# Substitutions in a minibinder against archaeal translation initiation factor 5A

The target was translation initiation factor 5A from Archaea, a conserved protein that assists the ribosome in protein synthesis. The site was an exposed patch of its β-strands and adjoining loops, with hydrophobic side chains bordered by polar groups. All structures here were computed, and every effect on binding is a prediction drawn from them rather than a measurement.

Target sequence: MSHKMAEAGSLKEGKYVILDGEPCRIVSIEKSKTGKHGHAKVRITAIGLFDESKRSVVYPADTSVEVPVIDKRNGQVISLTGNTVTVMDLETYQSFDMPVPEEDELKEKLAAGVQVEYWDIVGRKKITRVKNI

Starting binder, 63 residues: SNIEIEEVRINIDEKRKRVTMYFRRYDKKTGEIKEPSVDVPYTDENLLAIILAFLQFVARQLQ

Folding the sequences together gives this model.
């Protein structure tokens, strides 16, 4: 499965949600009630995992939202060309092109032959960690 | 793991300027055979990277 359903009111900071087709990490949740007799609402502020754009939405707490399934995988860097890293999956031996991570800590560690952790999220892939040694 | 690698092959095509590493992978659970490959431009750097990847694969098999 590429996603699961959850109620908006059940989401917590540090968890993930799909907003406008973008998988996002939740950075804040604010709960409120409209008026004295209003229904509970939540304001979700999240940052897109791939586009790094900040989003804020307000939903009724009982709204059904999509939560991404994150597949954490191990790979090996085969090639670095321009802004593209070719990574071979160490279980399947399939290769994929991924963008060079924007984090300087990751960029400076990348080289042909190093092992990485990458996330596969609804078919999109990003390098999240460079493994030591 | 249910994945068994039956063959690894490295092809160097100097005319087309490509280096390719092919795998034949067998899934013991499903019986499926797949042949994934890694295909990169032929440069000294990429050739060395392919050779390194093969050596690391062998090292992982010996553990």
């Amino acid at each position: 499965m590429s996603h699961k359903m959850a109620e908006a009111g059940s989401l917590k900071e540090g968890k993930y949600v799909i907003l406008d087709g973008e998988p996002c990490r939740i950075v804040s949740i604010e709960k409120s009630k409209t008026g004295k007799h209003g229904h509970a609402k939540v304001r979700i502020t999240a940052i897109g995992l791939f586009d790094e754009s900040k989003r804020s939405v307000v939903y009724p707490a009982d709204t059904s939202v999509e939560v991404p399934v994150i597949d954490k995988r191990n790979g090996q860097v085969i090639s670095l060309t321009g802004n593209t890293v070719t990574v071979m999956d160490l279980e399947t031996y399939q290769s994929f092109d991924m963008p060079v991570p924007e984090e300087d800590e990751l960029k400076e560690k990348l080289a042909a032959g190093v092992q990485v952790e990458y996330w596969d999220i609804v078919g999109r892939k990003k390098i999240t960690r460079v493994k030591n040694i | 793991s249910n994945i068994e690698i039956e063959e690894v092959r490295i092809n160097i095509d100097e005319k087309r300027k490509r280096v390719t590493m092919y795998f034949r992978r067998y899934d013991k659970k499903t019986g499926e055979i797949k042949e994934p490959s890694v295909d990169v431009p032929y440069t000294d750097e990429n050739l060395l990277a392919i050779i390194l990847a093969f050596l690391q694969f062998v090292a992982r098999q010996l553990q």

In the starting model, binder I5, F23, P36 and F57 gathered around target Y93, while binder V38 lay against target I78, M88 and S95. Hydrogen bonds joined binder S37, N46 and Q56 to target S95, S79 and Q76, respectively. Each variant was made from, and compared with, the best design up to that point, called the template.

## The binder's sheet and the rim of the site

Given N11V, the model expected improved binding. Position 11, in the binder's first strand, made no lasting contact with the target as either asparagine or valine, although binder R60 gained a hydrogen bond to target Q76. Valine favors β-strands and may have steadied the sheet, but no direct contact explained the gain. N11V was carried forward.

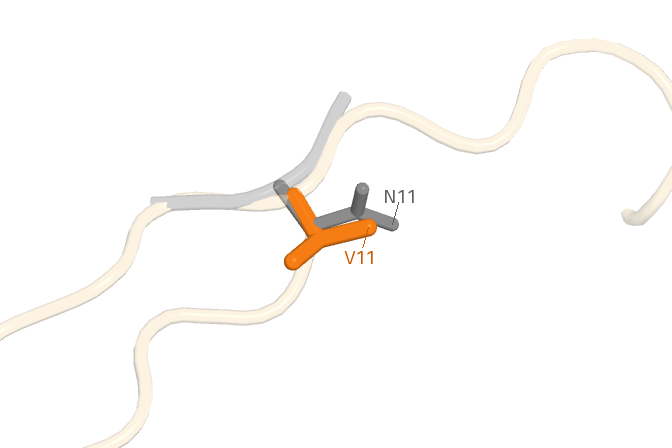
Binder N11V, with no target residue near enough to draw; close-ups show the old side chain in gray, the new one in orange and any target residues in blue. In every panel, a dashed line is a polar contact in that particular model; the text counts only contacts that most of the models share.

M21F, P36E and R60S together, when compared with the template, produced far looser predicted binding. In strand 2, binder M21 had grazed target M88, whereas F21 grazed I78. The binder's loop residue P36 had rested on target Y93 and Q94, but glutamate only brushed T92 and Y93. In the helix, S60 lost the arginine's hydrogen bond to target Q76. The binder shifted, giving up the backbone hydrogen bond from its S37 to target S95 and the packing of its V38 on target I78. No single substitution could be blamed, and none was kept.

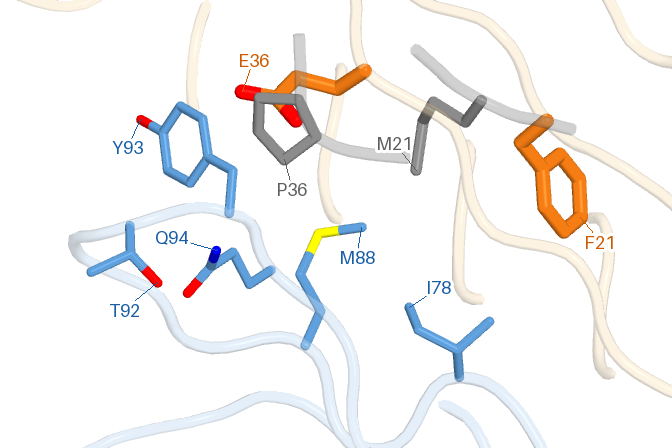
Binder P36E and M21F, with target I78, M88, T92, Y93 and Q94.

For I3N, S37I and Q61Y, the prediction was, in short, much worse binding. In the template, binder S37 in strand 4 made the backbone hydrogen bond to target S95, while binder I3 in strand 1 and Q61 in the helix lightly touched target E91 and Y93, respectively. The variant could not be placed reliably on the target, so there were no new contacts to explain the loss.

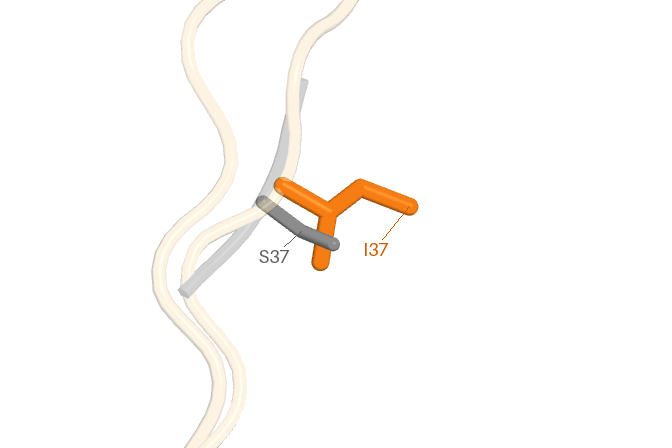
Binder S37I, with no target residue close enough to be drawn.

## The helix near target Q76 and the neighboring strands

The Q56M substitution was about neutral for predicted binding. The binder's glutamine had formed hydrogen bonds to target Q76 and the backbone of G113; methionine packed against G113 instead. Binder A53 gained a backbone hydrogen bond to target Q76, binder R25 moved from target T92 to Y93, and binder S37 lost its bond to target S95. The gains and losses appeared to cancel, and the template was retained.

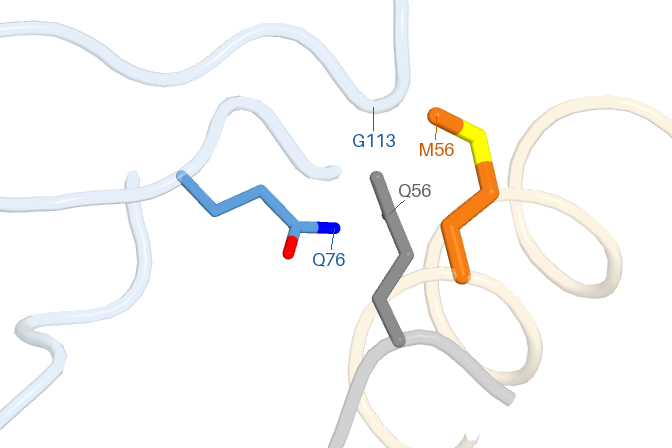
Binder Q56M beside target Q76 and G113.

K34R probably left the binder holding the target about as tightly, according to the model. Neither lysine nor arginine at this strand 3 position made a persistent target contact, and the exchange preserved the positive charge, consistent with the lack of effect. The template did not change.

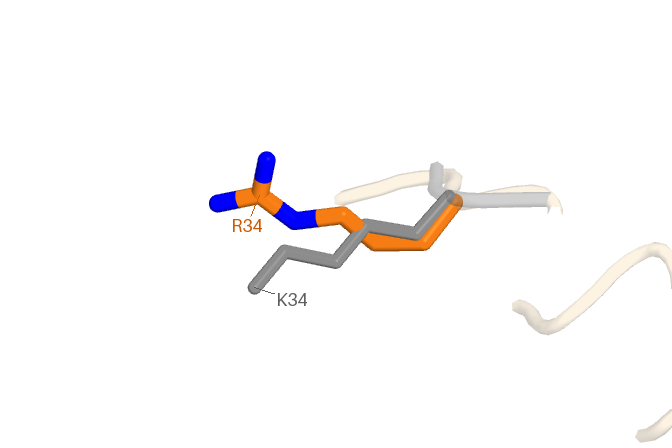
Binder K34R, with no target residue within drawing distance.

On this prediction, S37T, R60Y and Q61I would make binding far weaker. Binder S37 and R60 had been hydrogen-bonded to target S95 and Q76, respectively, and binder Q61 had brushed target Y93. No dependable arrangement of the complex emerged. Replacing flexible polar residues at the helix end with an aromatic ring and a β-branched side chain may have spoiled the fit, but their effects could not be separated from that of S37T.

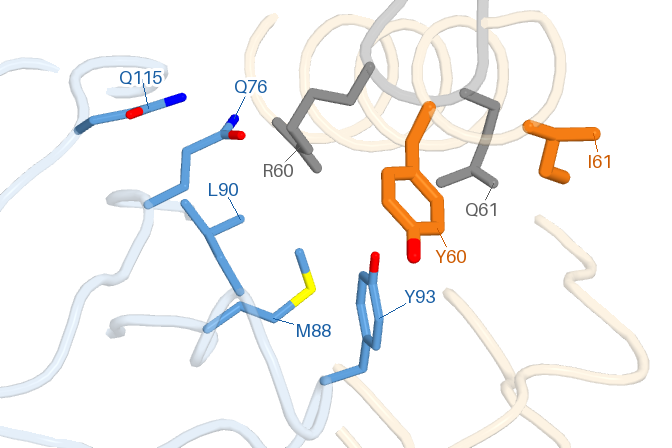
Binder R60Y and Q61I, with target Q76, M88, L90, Y93 and Q115.

## Around target M88, T92 and Y93

Given R25N, the model expected diminished binding. Binder R25, in strand 2, had lain against target T92, and the shorter asparagine formed a hydrogen bond to that residue's backbone. Binder V40 and A49 gained packing on target I78, but the helix lost the hydrogen bonds from its Q56 to the target G113 backbone and from its R60 to target Q76. The new bond may thus have come at the expense of the helix's seating, and R25 was kept.

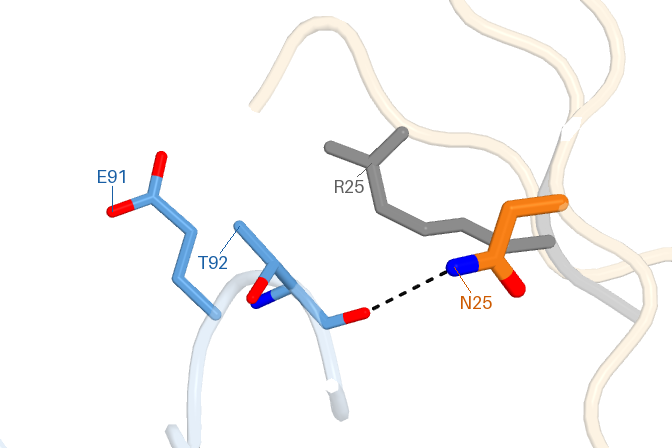
Binder R25N next to target E91 and T92.

R25N combined with A53Y and Q61L produced far looser computed binding than the template. Binder R25 had packed on target T92, binder A53 had just reached target Q76 and I78, and binder Q61 had grazed target Y93. The variant had no trustworthy placement. Because R25N alone cost less, the helix substitutions probably added to the damage, perhaps because tyrosine needed more room than alanine had occupied.

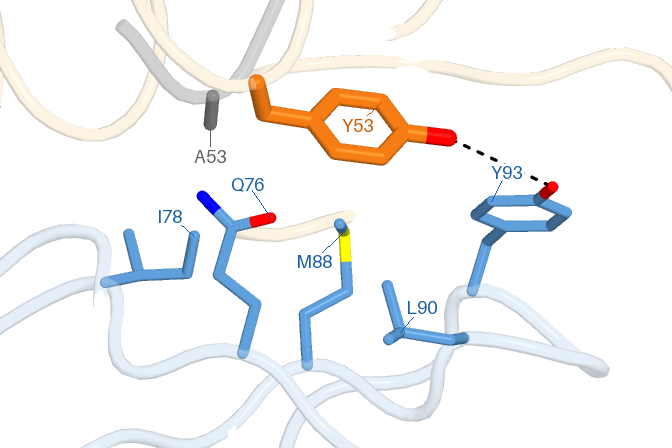
Binder A53Y among target Q76, I78, M88, L90 and Y93.

In brief, the prediction for F57I was much worse binding. The ring of binder F57 had projected from the helix onto target Y93, and with isoleucine the model found no convincing complex. Hydrophobicity alone seemed insufficient here: isoleucine lacks the reach and flat face that let phenylalanine pack against another ring.

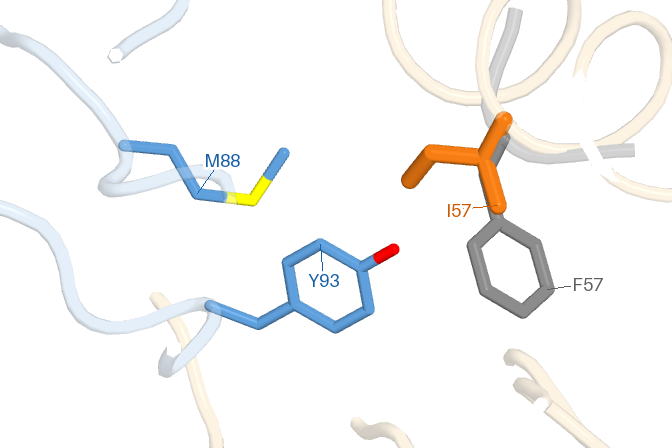
Binder F57I with target M88 and Y93.

The F23M substitution hurt predicted binding severely. Binder F23, in strand 2, had spanned target M88 and Y93, whereas methionine retained only Y93. Binder M21 picked up target M88, but binder V38 lost it, and the binder also lost its R25 packing on target T92 and its Q56 bond to target G113. A flexible side chain was apparently a poor replacement for a rigid ring that may also have organized its neighbors.

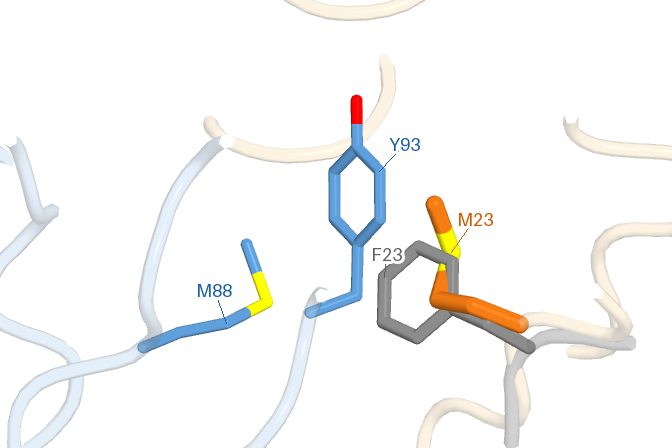
Binder F23M with target M88 and Y93.

## The strand and helix faces toward target I78

R25F, I50K and L52P probably left the binder attached far less tightly, by the model's estimate. In the template, binder R25 packed on target T92, while in the helix I50 skimmed target I78 and L52 skimmed target A112 and G113. The variant's position on the target was unresolved. A proline within a helix and a charge beside a hydrophobic residue were both plausible causes, but neither was tested alone.

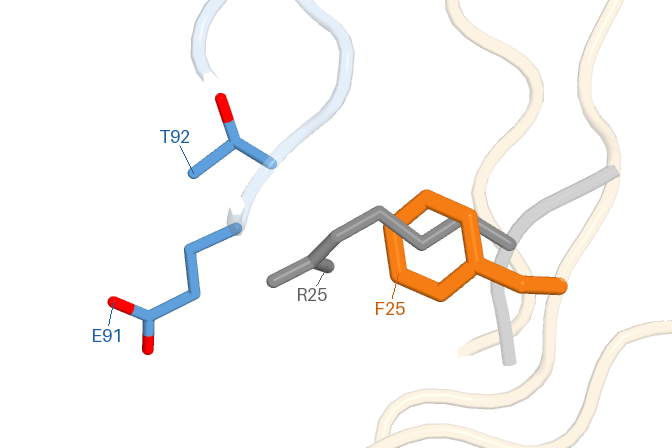
Binder R25F near target E91 and T92, with the variant laid onto the template's pose.

On this prediction, V38P would make binding much weaker. Binder V38 had sat against target I78, M88 and S95, and no reliable complex was obtained with proline. Proline lacks a backbone amide hydrogen and fits poorly within a β-strand, so it may have distorted strand 4 as well as removing the valine's packing.

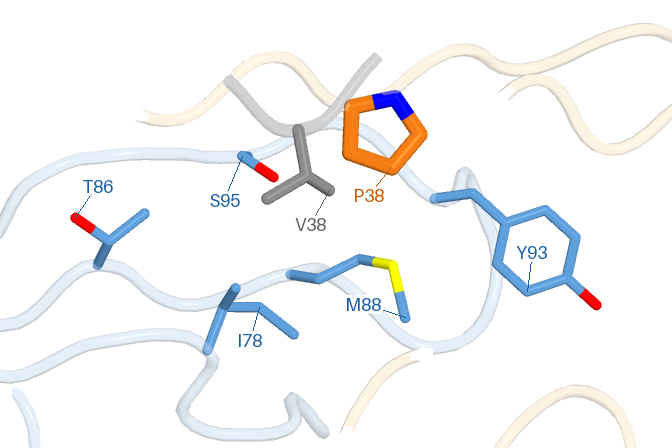
Binder V38P with target I78, T86, M88, Y93 and S95.

Given R25A, V40N and Q61K, the model expected greatly diminished binding. Binder R25 had leaned on target T92, binder V40 in strand 4 had lightly met target I78 and S79, and binder Q61 had brushed target Y93. The variant could not be positioned with confidence. Lost packing at 25, added polarity at 40 and a new charge at 61 could each have contributed.

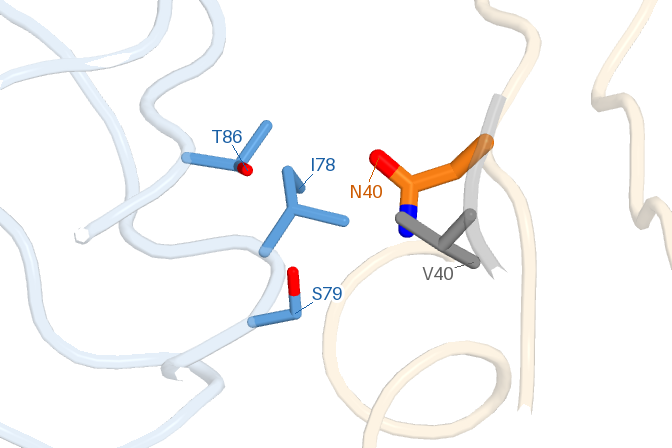
Binder V40N facing target I78, S79 and T86.

L52T, when compared with the template, produced looser predicted binding. The binder's leucine had made glancing contact with target A112 and G113, and threonine did so with Q76 and G113. Binder A49 gained packing on target I78, while binder R60 lost its hydrogen bond to target Q76. With so little direct contact, threonine's lower helix propensity was a possible explanation.

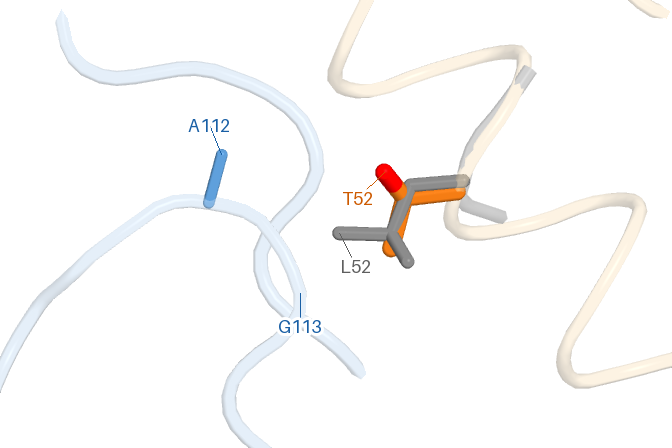
Binder L52T beside target A112 and G113.

The predicted result for V40A was, in short, worse binding. Both side chains only grazed target I78 and S79, but the surrounding contacts rearranged. Binder M21, A49 and I50 gained packing, whereas binder V38 left target M88, and binder N46 and Q56 lost hydrogen bonds to target S79 and G113, respectively. Valine may have helped to hold strand 4 in position. The template still carried only N11V.

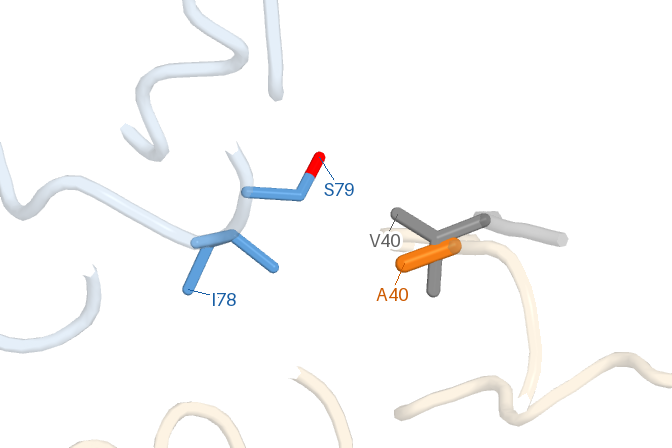
Binder V40A with target I78 and S79.

## The sheet and helix between target Y93 and G113

The combination of K34R, D39S and Q56M helped predicted binding. Binder position 34 still made no stable target contact, S39 in strand 4 brushed target S95 where aspartate had made no steady contact, and M56 exchanged the glutamine's hydrogen bonds for packing on target G113. The binder shifted: its R25 left target T92 to pack against and hydrogen-bond with Y93, and its V40 settled on target I78, while its I5 and F23 released target Y93 and M88, respectively. K34R and Q56M had each been neutral alone, which suggested either an effect of D39S or cooperation among the substitutions. This variant became the template.

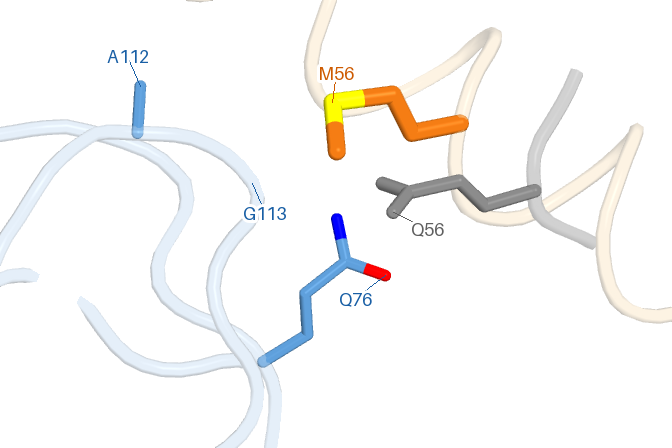
Binder Q56M with target Q76, A112 and G113.

Y22R probably left the binder gripping the target more tightly, as modeled. Neither residue at this strand 2 position engaged the target steadily. Elsewhere, binder V38 gained packing on target S95 and binder V40 moved from target I78 to S79 and T86, while binder F23 and I50 lost packing on target Y93 and I78, respectively. The benefit appeared indirect, and the contacts did not establish its cause. Y22R was carried forward.

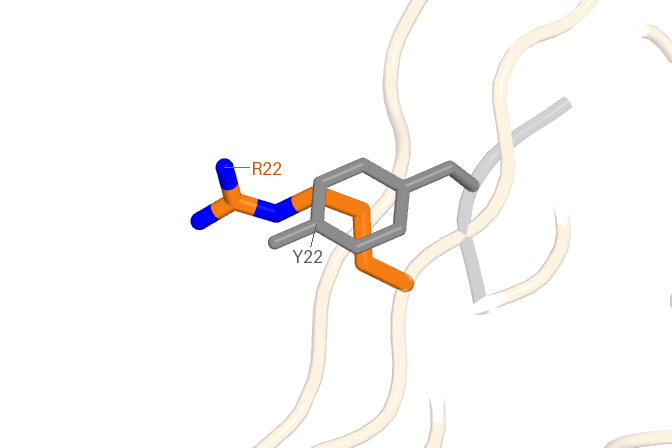
Binder Y22R, with no target residue near enough to show.

On this prediction, F57H would make binding far weaker. In the template, binder F57 nestled among target Q76, M88, D89, L90 and Y93 and made a backbone hydrogen bond to Q76. Histidine gave no credible placement. Together with F57I, this suggested that the position needed a large nonpolar ring, since neither an aliphatic side chain nor a smaller polar ring served.

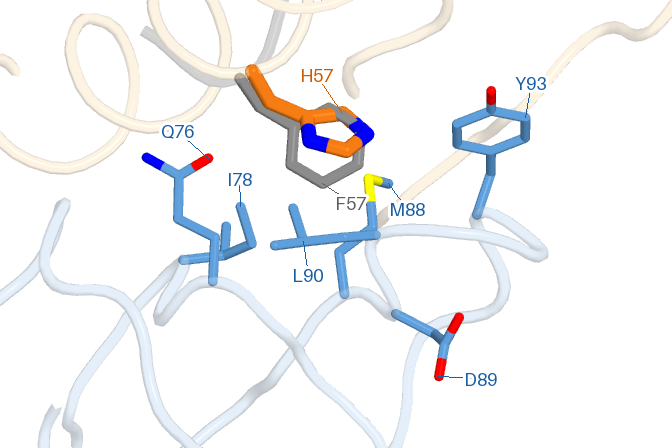
Binder F57H among target Q76, I78, M88, D89, L90 and Y93.

## The interface as a whole

The best design carried N11V, Y22R, K34R, D39S and Q56M. It was predicted to bind far better than the starting binder, and its interface was modeled with confidence.

Final binder: SNIEIEEVRIVIDEKRKRVTMRFRRYDKKTGEIREPSVSVPYTDENLLAIILAFLMFVARQLQ

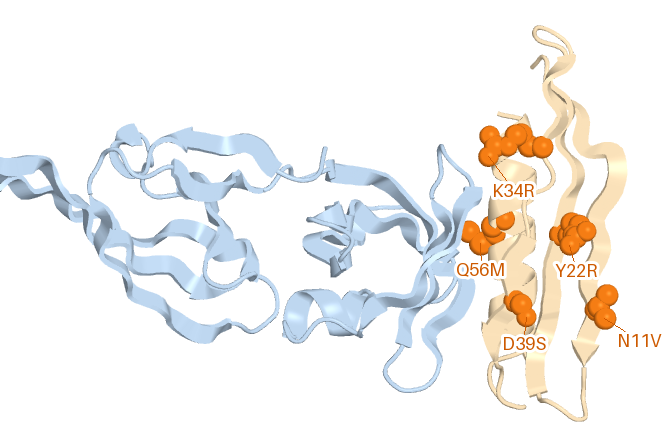
The final complex, with the target in pale blue, the binder in pale orange and the side chains that differ from the start as orange spheres.

The predictions favored a hydrophobic center built on binder F57, set among target Q76, M88, L90 and Y93. They also favored valines at binder 38 and 40, covering target M88, S95, S79 and T86. Phenylalanine at binder 23 and leucine at 52 were preferred to the replacements tried, although neither was a main contact in the final model. Binder A53 fitted closely against target I78 and A112, suggesting a need for a small residue, while binder 56 accepted glutamine or methionine beside target G113.

At the rim, the favored design surrounded target Y93 with binder P36 and the long polar side chains of R25, R34 and Q61, and binder N46 formed hydrogen bonds to target T81 and the L80 backbone. Away from the target, valine at binder 11 and arginine at 22 each improved predicted binding. The predictions argued against replacing the phenylalanine rings at binder 23 and 57, shortening the side chains at 25 or 40, and placing proline in strand 4. Every variant that altered binder R60 or Q61 also fared much worse, though always in combination with other substitutions.